# Mutating a minibinder against a NUDIX domain protein

The target is a NUDIX domain-containing protein from Hyphomicrobiales.

Target sequence: MSIGKMLNFQYAALPYRKLSGTALEVMLITSRDTGRWVIPKGWPVVGEAAWDSAAREAREEAGLVGRTGRRAVGRYHYEKLLENGSSIWCMVEVFALEVEQQLASWPERDQRLTRWFVLQEAADAVDEPELGSVIRDLPNHIAPE

Starting minibinder: NEKKEIVEEETELTFEWFKEDVSNPKSPFYDDPEEAIIQYSIYLVAKLFNLGIFTKEELLEVQEKFLKEMKEYVEELRKRQ

Predicted structure:
Amino acid sequence: MSIGKMLNFQYAALPYRKLSGTALEVMLITSRDTGRWVIPKGWPVVGEAAWDSAAREAREEAGLVGRTGRRAVGRYHYEKLLENGSSIWCMVEVFALEVEQQLASWPERDQRLTRWFVLQEAADAVDEPELGSVIRDLPNHIAPE
Amino acid sequence: NEKKEIVEEETELTFEWFKEDVSNPKSPFYDDPEEAIIQYSIYLVAKLFNLGIFTKEELLEVQEKFLKEMKEYVEELRKRQ
Repeated sequence: MSIGKMLNFQYAALPYRKLSGTALEVMLITSRDTGRWVIPKGWPVVGEAAWDSAAREAREEAGLVGRTGRRAVGRYHYEKLLENGSSIWCMVEVFALEVEQQLASWPERDQRLTRWFVLQEAADAVDEPELGSVIRDLPNHIAPE
Repeated sequence: NEKKEIVEEETELTFEWFKEDVSNPKSPFYDDPEEAIIQYSIYLVAKLFNLGIFTKEELLEVQEKFLKEMKEYVEELRKRQ
């Protein structure tokens, strides 16, 4: 069975916070399927800008509120295996989210772990090499100038 | 104008990703760049449509220009083979 030729698009938030100096932390969450470390992501919604979709997924999945950039900081691919044995090729466009707070309650609180990682540890913890690269490159896309 | 800047930024970013995917042996588009042309035009138009600030005519103009650019790129790749 061939991998599907349709490019399926998702939007994700890369949640971060600034520590003292130039240090950053990134929040990762566990996937509900496998328990792998991932970032909040979901499918497009008609009439919703991509960065707003990313922000909504971060709130629903990780309880995060903050400032979302309107310019993608990168993208990554993954192959999503379906129950029928076929797969789809997904591209995930990633927007930086500077986290201002994590809410006390949110829809998926009981379904996923959330954890802050030092930047390099977050990049090493995710399975997708392209996502690891997006995480490592994050400092180049945020607030230097 | 602000709408023009948005279109230019999104088109440039999307075109860079298109070029990467048709050149990547692991991508399903490596062997079918014509399908990539279709899929990336849908992606760009969907993103702009969802901003809610473009008319149908403006979206069609963006789509036509983007399709032309991608087709020219694929033709250039084929000449190198």

All structures here were predicted, and every effect on binding was computed from them rather than measured.

## Round 1: Y to F at position 40

Y40, on the binder's second helix, lay against target L7 and M91 and hydrogen-bonded to R75. With the mutation, predicted affinity increased, making this design the incumbent. F40 gave up the hydrogen bond but kept both nonpolar contacts, suggesting that this greasy patch suits a ring without a hydroxyl.

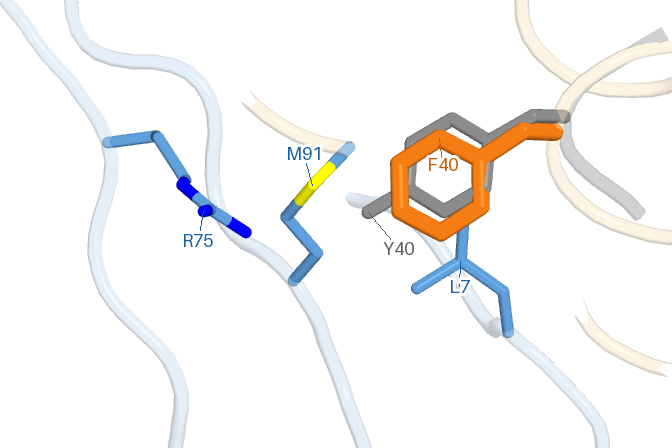
Y to F at position 40 near L7, R75 and M91, with the old side chain gray, the new one orange and target residues blue. The close-ups each come from a single predicted structure, whose polar contacts are dashed; the description keeps to bonds found in a majority of the models.

## Round 2: N to Q at position 50

Late in the second helix, N50 touched the target loop at V46 and G47, hydrogen-bonding to the G47 backbone. Computed binding went down sharply. Q50 formed hydrogen bonds with target Y11, G47 and E48, but binder K47 and L51 lost their packing against E93 and W51. The longer side chain probably unseated this end of the helix.

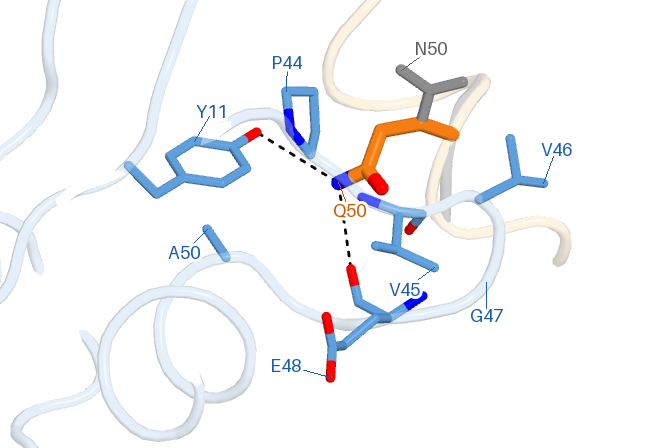
N to Q at position 50, overlaid near target Y11, V46, G47 and E48.

## Round 3: P to I at position 28, Y to H at position 43

P28, in the binder's loop, rested on target W89. Y43, in the second helix, contacted F9 and M91 and hydrogen-bonded to E93. Computed binding went up, and both mutations were carried forward.

I28 reached target K5 and L7 as well as W89, while H43 kept tyrosine's partners and added Y11. Broader packing may have outweighed a lost hydrogen bond between binder Q39 and target L7, though neither mutation can be credited alone.

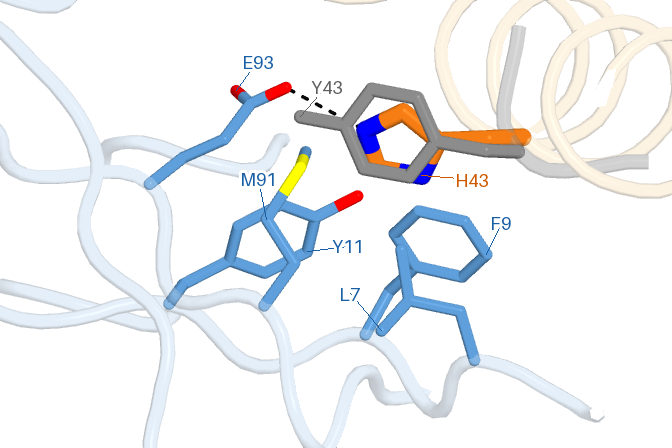
Y to H at position 43, with target F9, Y11, M91 and E93.

## Round 4: D to Y at position 21, F to R at position 40

On the first helix, D21 made a salt bridge with target R75 and a hydrogen bond with H77. F40 sat against L7 and M91. Predicted affinity decreased steeply, and no reliable pose emerged. Removing an acid beside R75 and putting a positive charge into the nonpolar patch are both plausible causes.

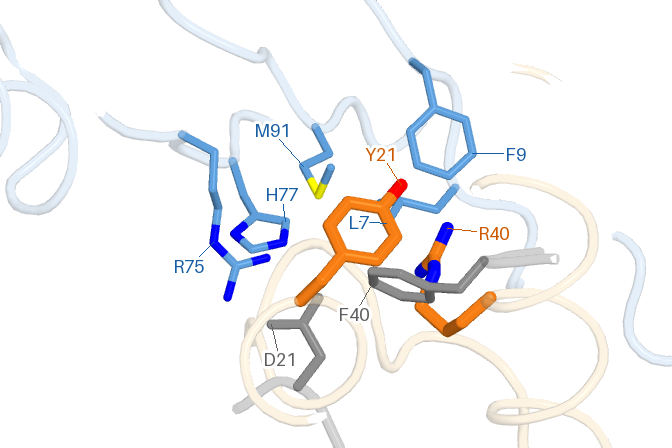
D to Y at position 21 and F to R at position 40, overlaid near target L7, R75, H77 and M91.

## Round 5: E to S at position 35

E35, on the second helix, only grazed target K5. Its replacement sent computed binding far down. The binder adopted a different pose, with S35 hydrogen-bonded to target E93. The faint original contact does not explain so large a change.

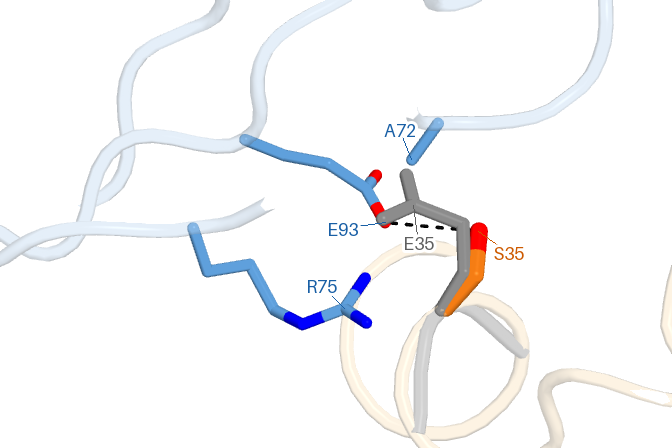
E to S at position 35, overlaid near target A72, R75 and E93.

## Round 6: W to Y at position 17, E to S at position 35

W17, on the first helix, covered target A72, G74, R75, M91 and E93, while E35 brushed K5. Predicted affinity decreased heavily, leaving no dependable pose. S35 had already caused a large drop by itself, so the tyrosine's effect was unclear.

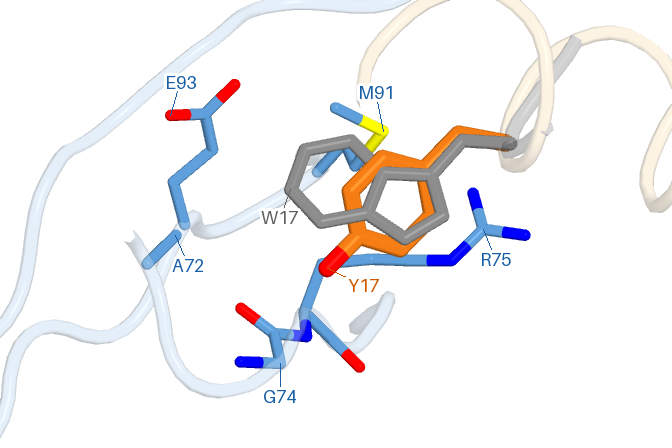
W to Y at position 17, overlaid near target A72, G74, R75, M91 and E93.

## Round 7: E to R at position 9, L to M at position 51

E9, early in the first helix, formed a salt bridge with target R71, and L51 leaned on A49 and W51. Computed binding held about level, so the incumbent stayed.

R9 brought its charge close to the like-charged R71, but also packed against it and hydrogen-bonded to the target's R70 backbone. M51 retained only W51, while binder K47 and N50 gained contacts nearby. Gains and losses may have cancelled.

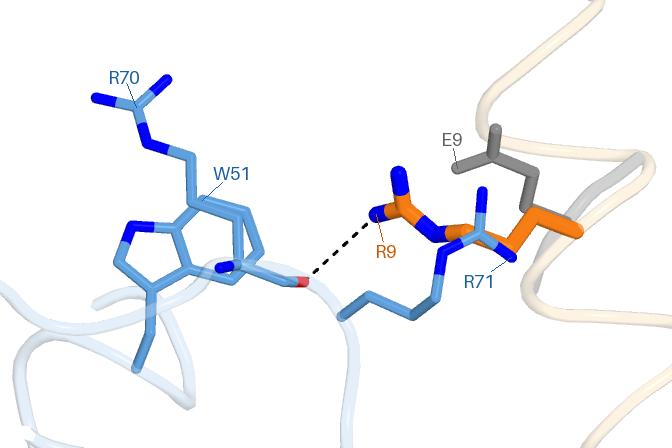
E to R at position 9, with target R70 and R71.

## Round 8: W to Y at position 17, F to L at position 29, Q to S at position 39

W17 spanned target A72, G74, R75, M91 and E93. F29 in the loop touched L7, and Q39 in the second helix touched M6. Predicted affinity was essentially unchanged, and none of the three was kept.

Y17 still covered R75, M91 and E93, L29 held on to L7, and S39 hydrogen-bonded to the L7 backbone while touching F9. The smaller residues apparently preserved enough of the fit.

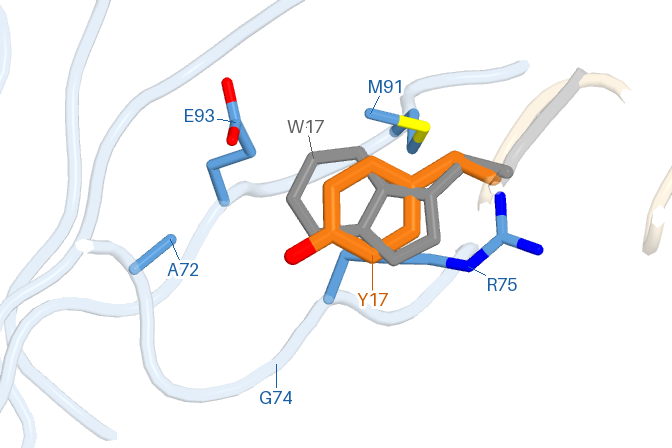
W to Y at position 17, with target A72, G74, R75, M91 and E93.

## Round 9: W to H at position 17, E to Y at position 20, Q to F at position 39

W17 lay across the target strands around R75 and M91, E20 formed a salt bridge with R75, and Q39 contacted M6. Computed binding went down a long way, with no credible pose. The smaller ring at 17, the lost charge at 20 or the added bulk at 39 could each be responsible.

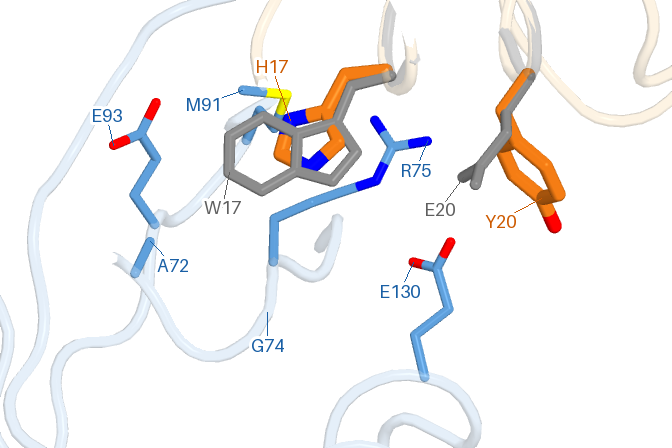
W to H at position 17 and E to Y at position 20, overlaid near target R75, M91 and E93.

## Round 10: E to R at position 9, W to F at position 17

E9 paired with target R71, and W17 covered the patch around R75, M91 and E93. The pair left predicted affinity about where it was and was not adopted. R9 packed against R71, while F17 touched R75 and E93 and hydrogen-bonded to R75 through its backbone. A plain aromatic ring seemed sufficient here.

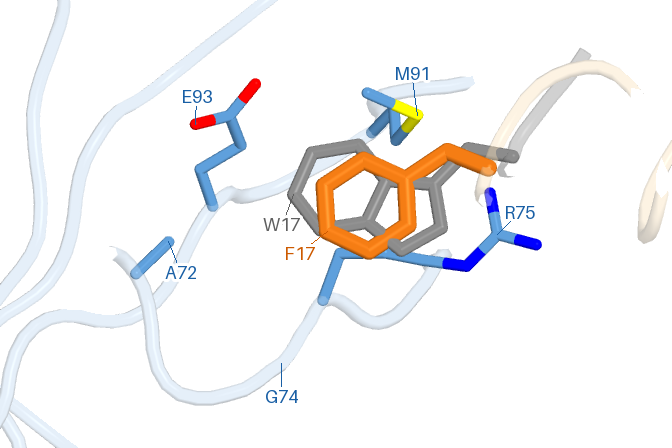
W to F at position 17, with target R75, M91 and E93.

## Round 11: W to Y at position 17, E to S at position 35, Q to N at position 39

W17 rested on target A72, G74, R75, M91 and E93, E35 skimmed K5, and Q39 met M6. Predicted affinity increased, and the triple mutant became the incumbent.

Y17 hydrogen-bonded to target E93, S35 to the K5 backbone, and N39 to the backbone of both K5 and L7. This design differed from round 6 only by N39, so asparagine turned a large loss into a gain in that setting. It probably anchored the target's N-terminal loop where the short serine could also engage it.

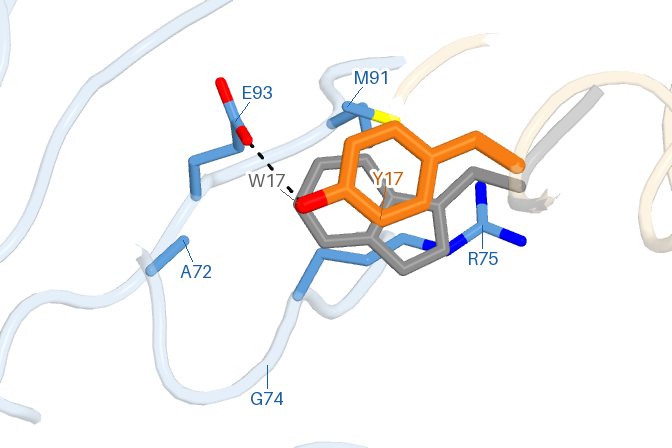
W to Y at position 17, beside target R75, M91 and E93.

## Round 12: Y to W at position 17

Y17 packed against target R75, M91 and E93 and hydrogen-bonded to E93. Restoring tryptophan made little difference to computed binding, and tyrosine stayed. W17 lost the E93 hydrogen bond but regained A72 and G74, apparently an even trade. The previous gain therefore did not seem to depend on tyrosine.

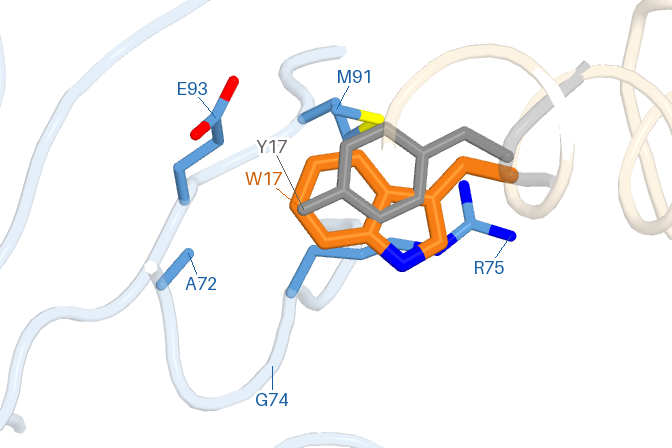
Y to W at position 17, with target A72, G74, R75, M91 and E93.

## Round 13: L to K at position 51

At the end of the second helix, L51 nestled against target A49 and W51. Predicted affinity decreased drastically, and no pose could be trusted. Methionine had been tolerated in round 7, so lysine's charge was the likely problem on this hydrophobic surface.

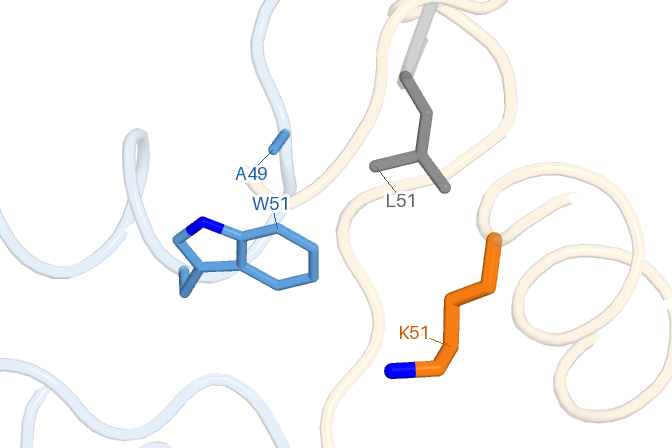
L to K at position 51, overlaid near target A49 and W51.

## Round 14: Y to D at position 17

The ring of Y17 covered target R75, M91 and E93. Computed binding went down severely, without a convincing pose. Aspartate would remove most of that packing and could place a negative charge near E93.

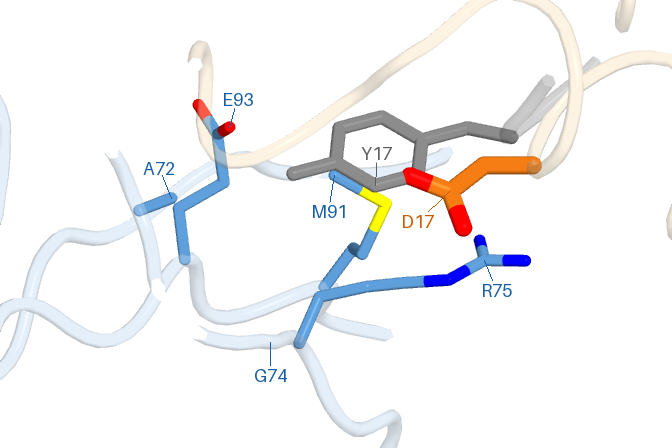
Y to D at position 17, overlaid near target R75, M91 and E93.

## Round 15: F to I at position 40

In the incumbent, F40 pressed against target F9 and M91. The mutation brought a large decrease in predicted affinity. I40 made only glancing contact with R75 and M91, and binder E9, D21 and I28 lost interactions with R71, H77 and K5, respectively. The shorter, branched side chain likely underfilled the site and let the binder shift.

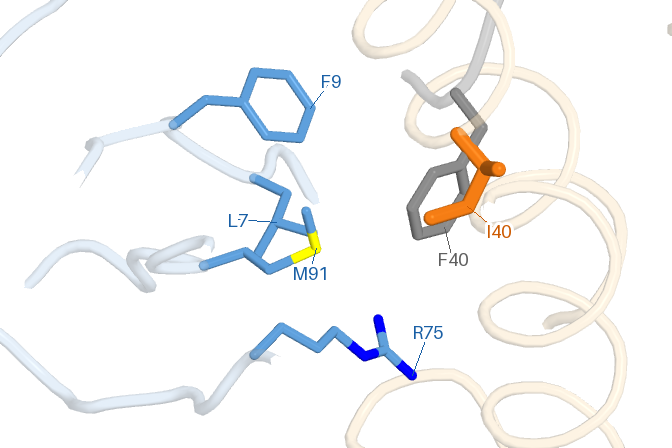
F to I at position 40, with target L7, F9, R75 and M91.

## Round 16: E to Q at position 9

E9 held a salt bridge with target R71. Computed binding scarcely moved, and the incumbent remained. Q9 hardly reached R71, suggesting, as the arginine variants did, that this salt bridge contributes little.

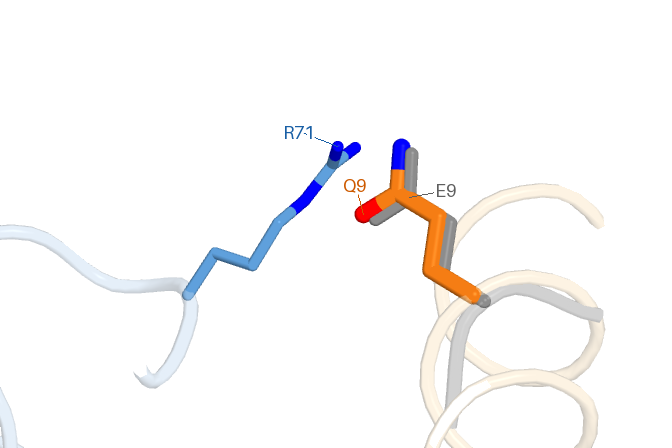
E to Q at position 9, with target R71.

## The final design

The best design came from round 11 and carried Y17, I28, S35, N39, F40 and H43. Its predicted affinity was far higher than the starting binder's, and its interface was modelled with confidence.

Final minibinder: NEKKEIVEEETELTFEYFKEDVSNPKSIFYDDPESAIINFSIHLVAKLFNLGIFTKEELLEVQEKFLKEMKEYVEELRKRQ

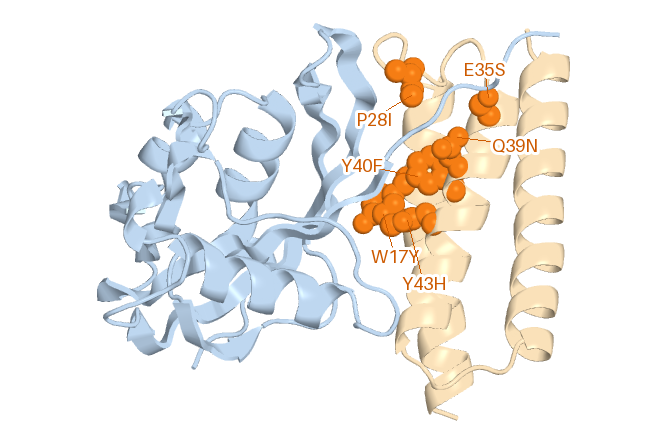
The final complex, with the target pale blue, the binder pale orange and side chains that differ from the start as orange spheres.

## What this target wants

The predictions favor aromatic rings on the target's strands. Binder position 40 did best with phenylalanine against F9 and M91. Position 17 accepted tyrosine or tryptophan over R75 and E93, and phenylalanine in one combination. Beside them, the best model used H43 and K47 to engage target E93, and E20 and D21 to pair with R75, though none was tested alone.

Along the target's loops, the predictions favor short polar side chains that bond to backbone: N39 with S35 at K5 and L7, and N50 at G47. Nonpolar residues suit the edges, with binder I28 on W89 and L51 on W51. Position 9 appears flexible.

The predictions argue against aspartate at 17, isoleucine at 40, glutamine at 50, lysine at 51, and serine at 35 without asparagine at 39.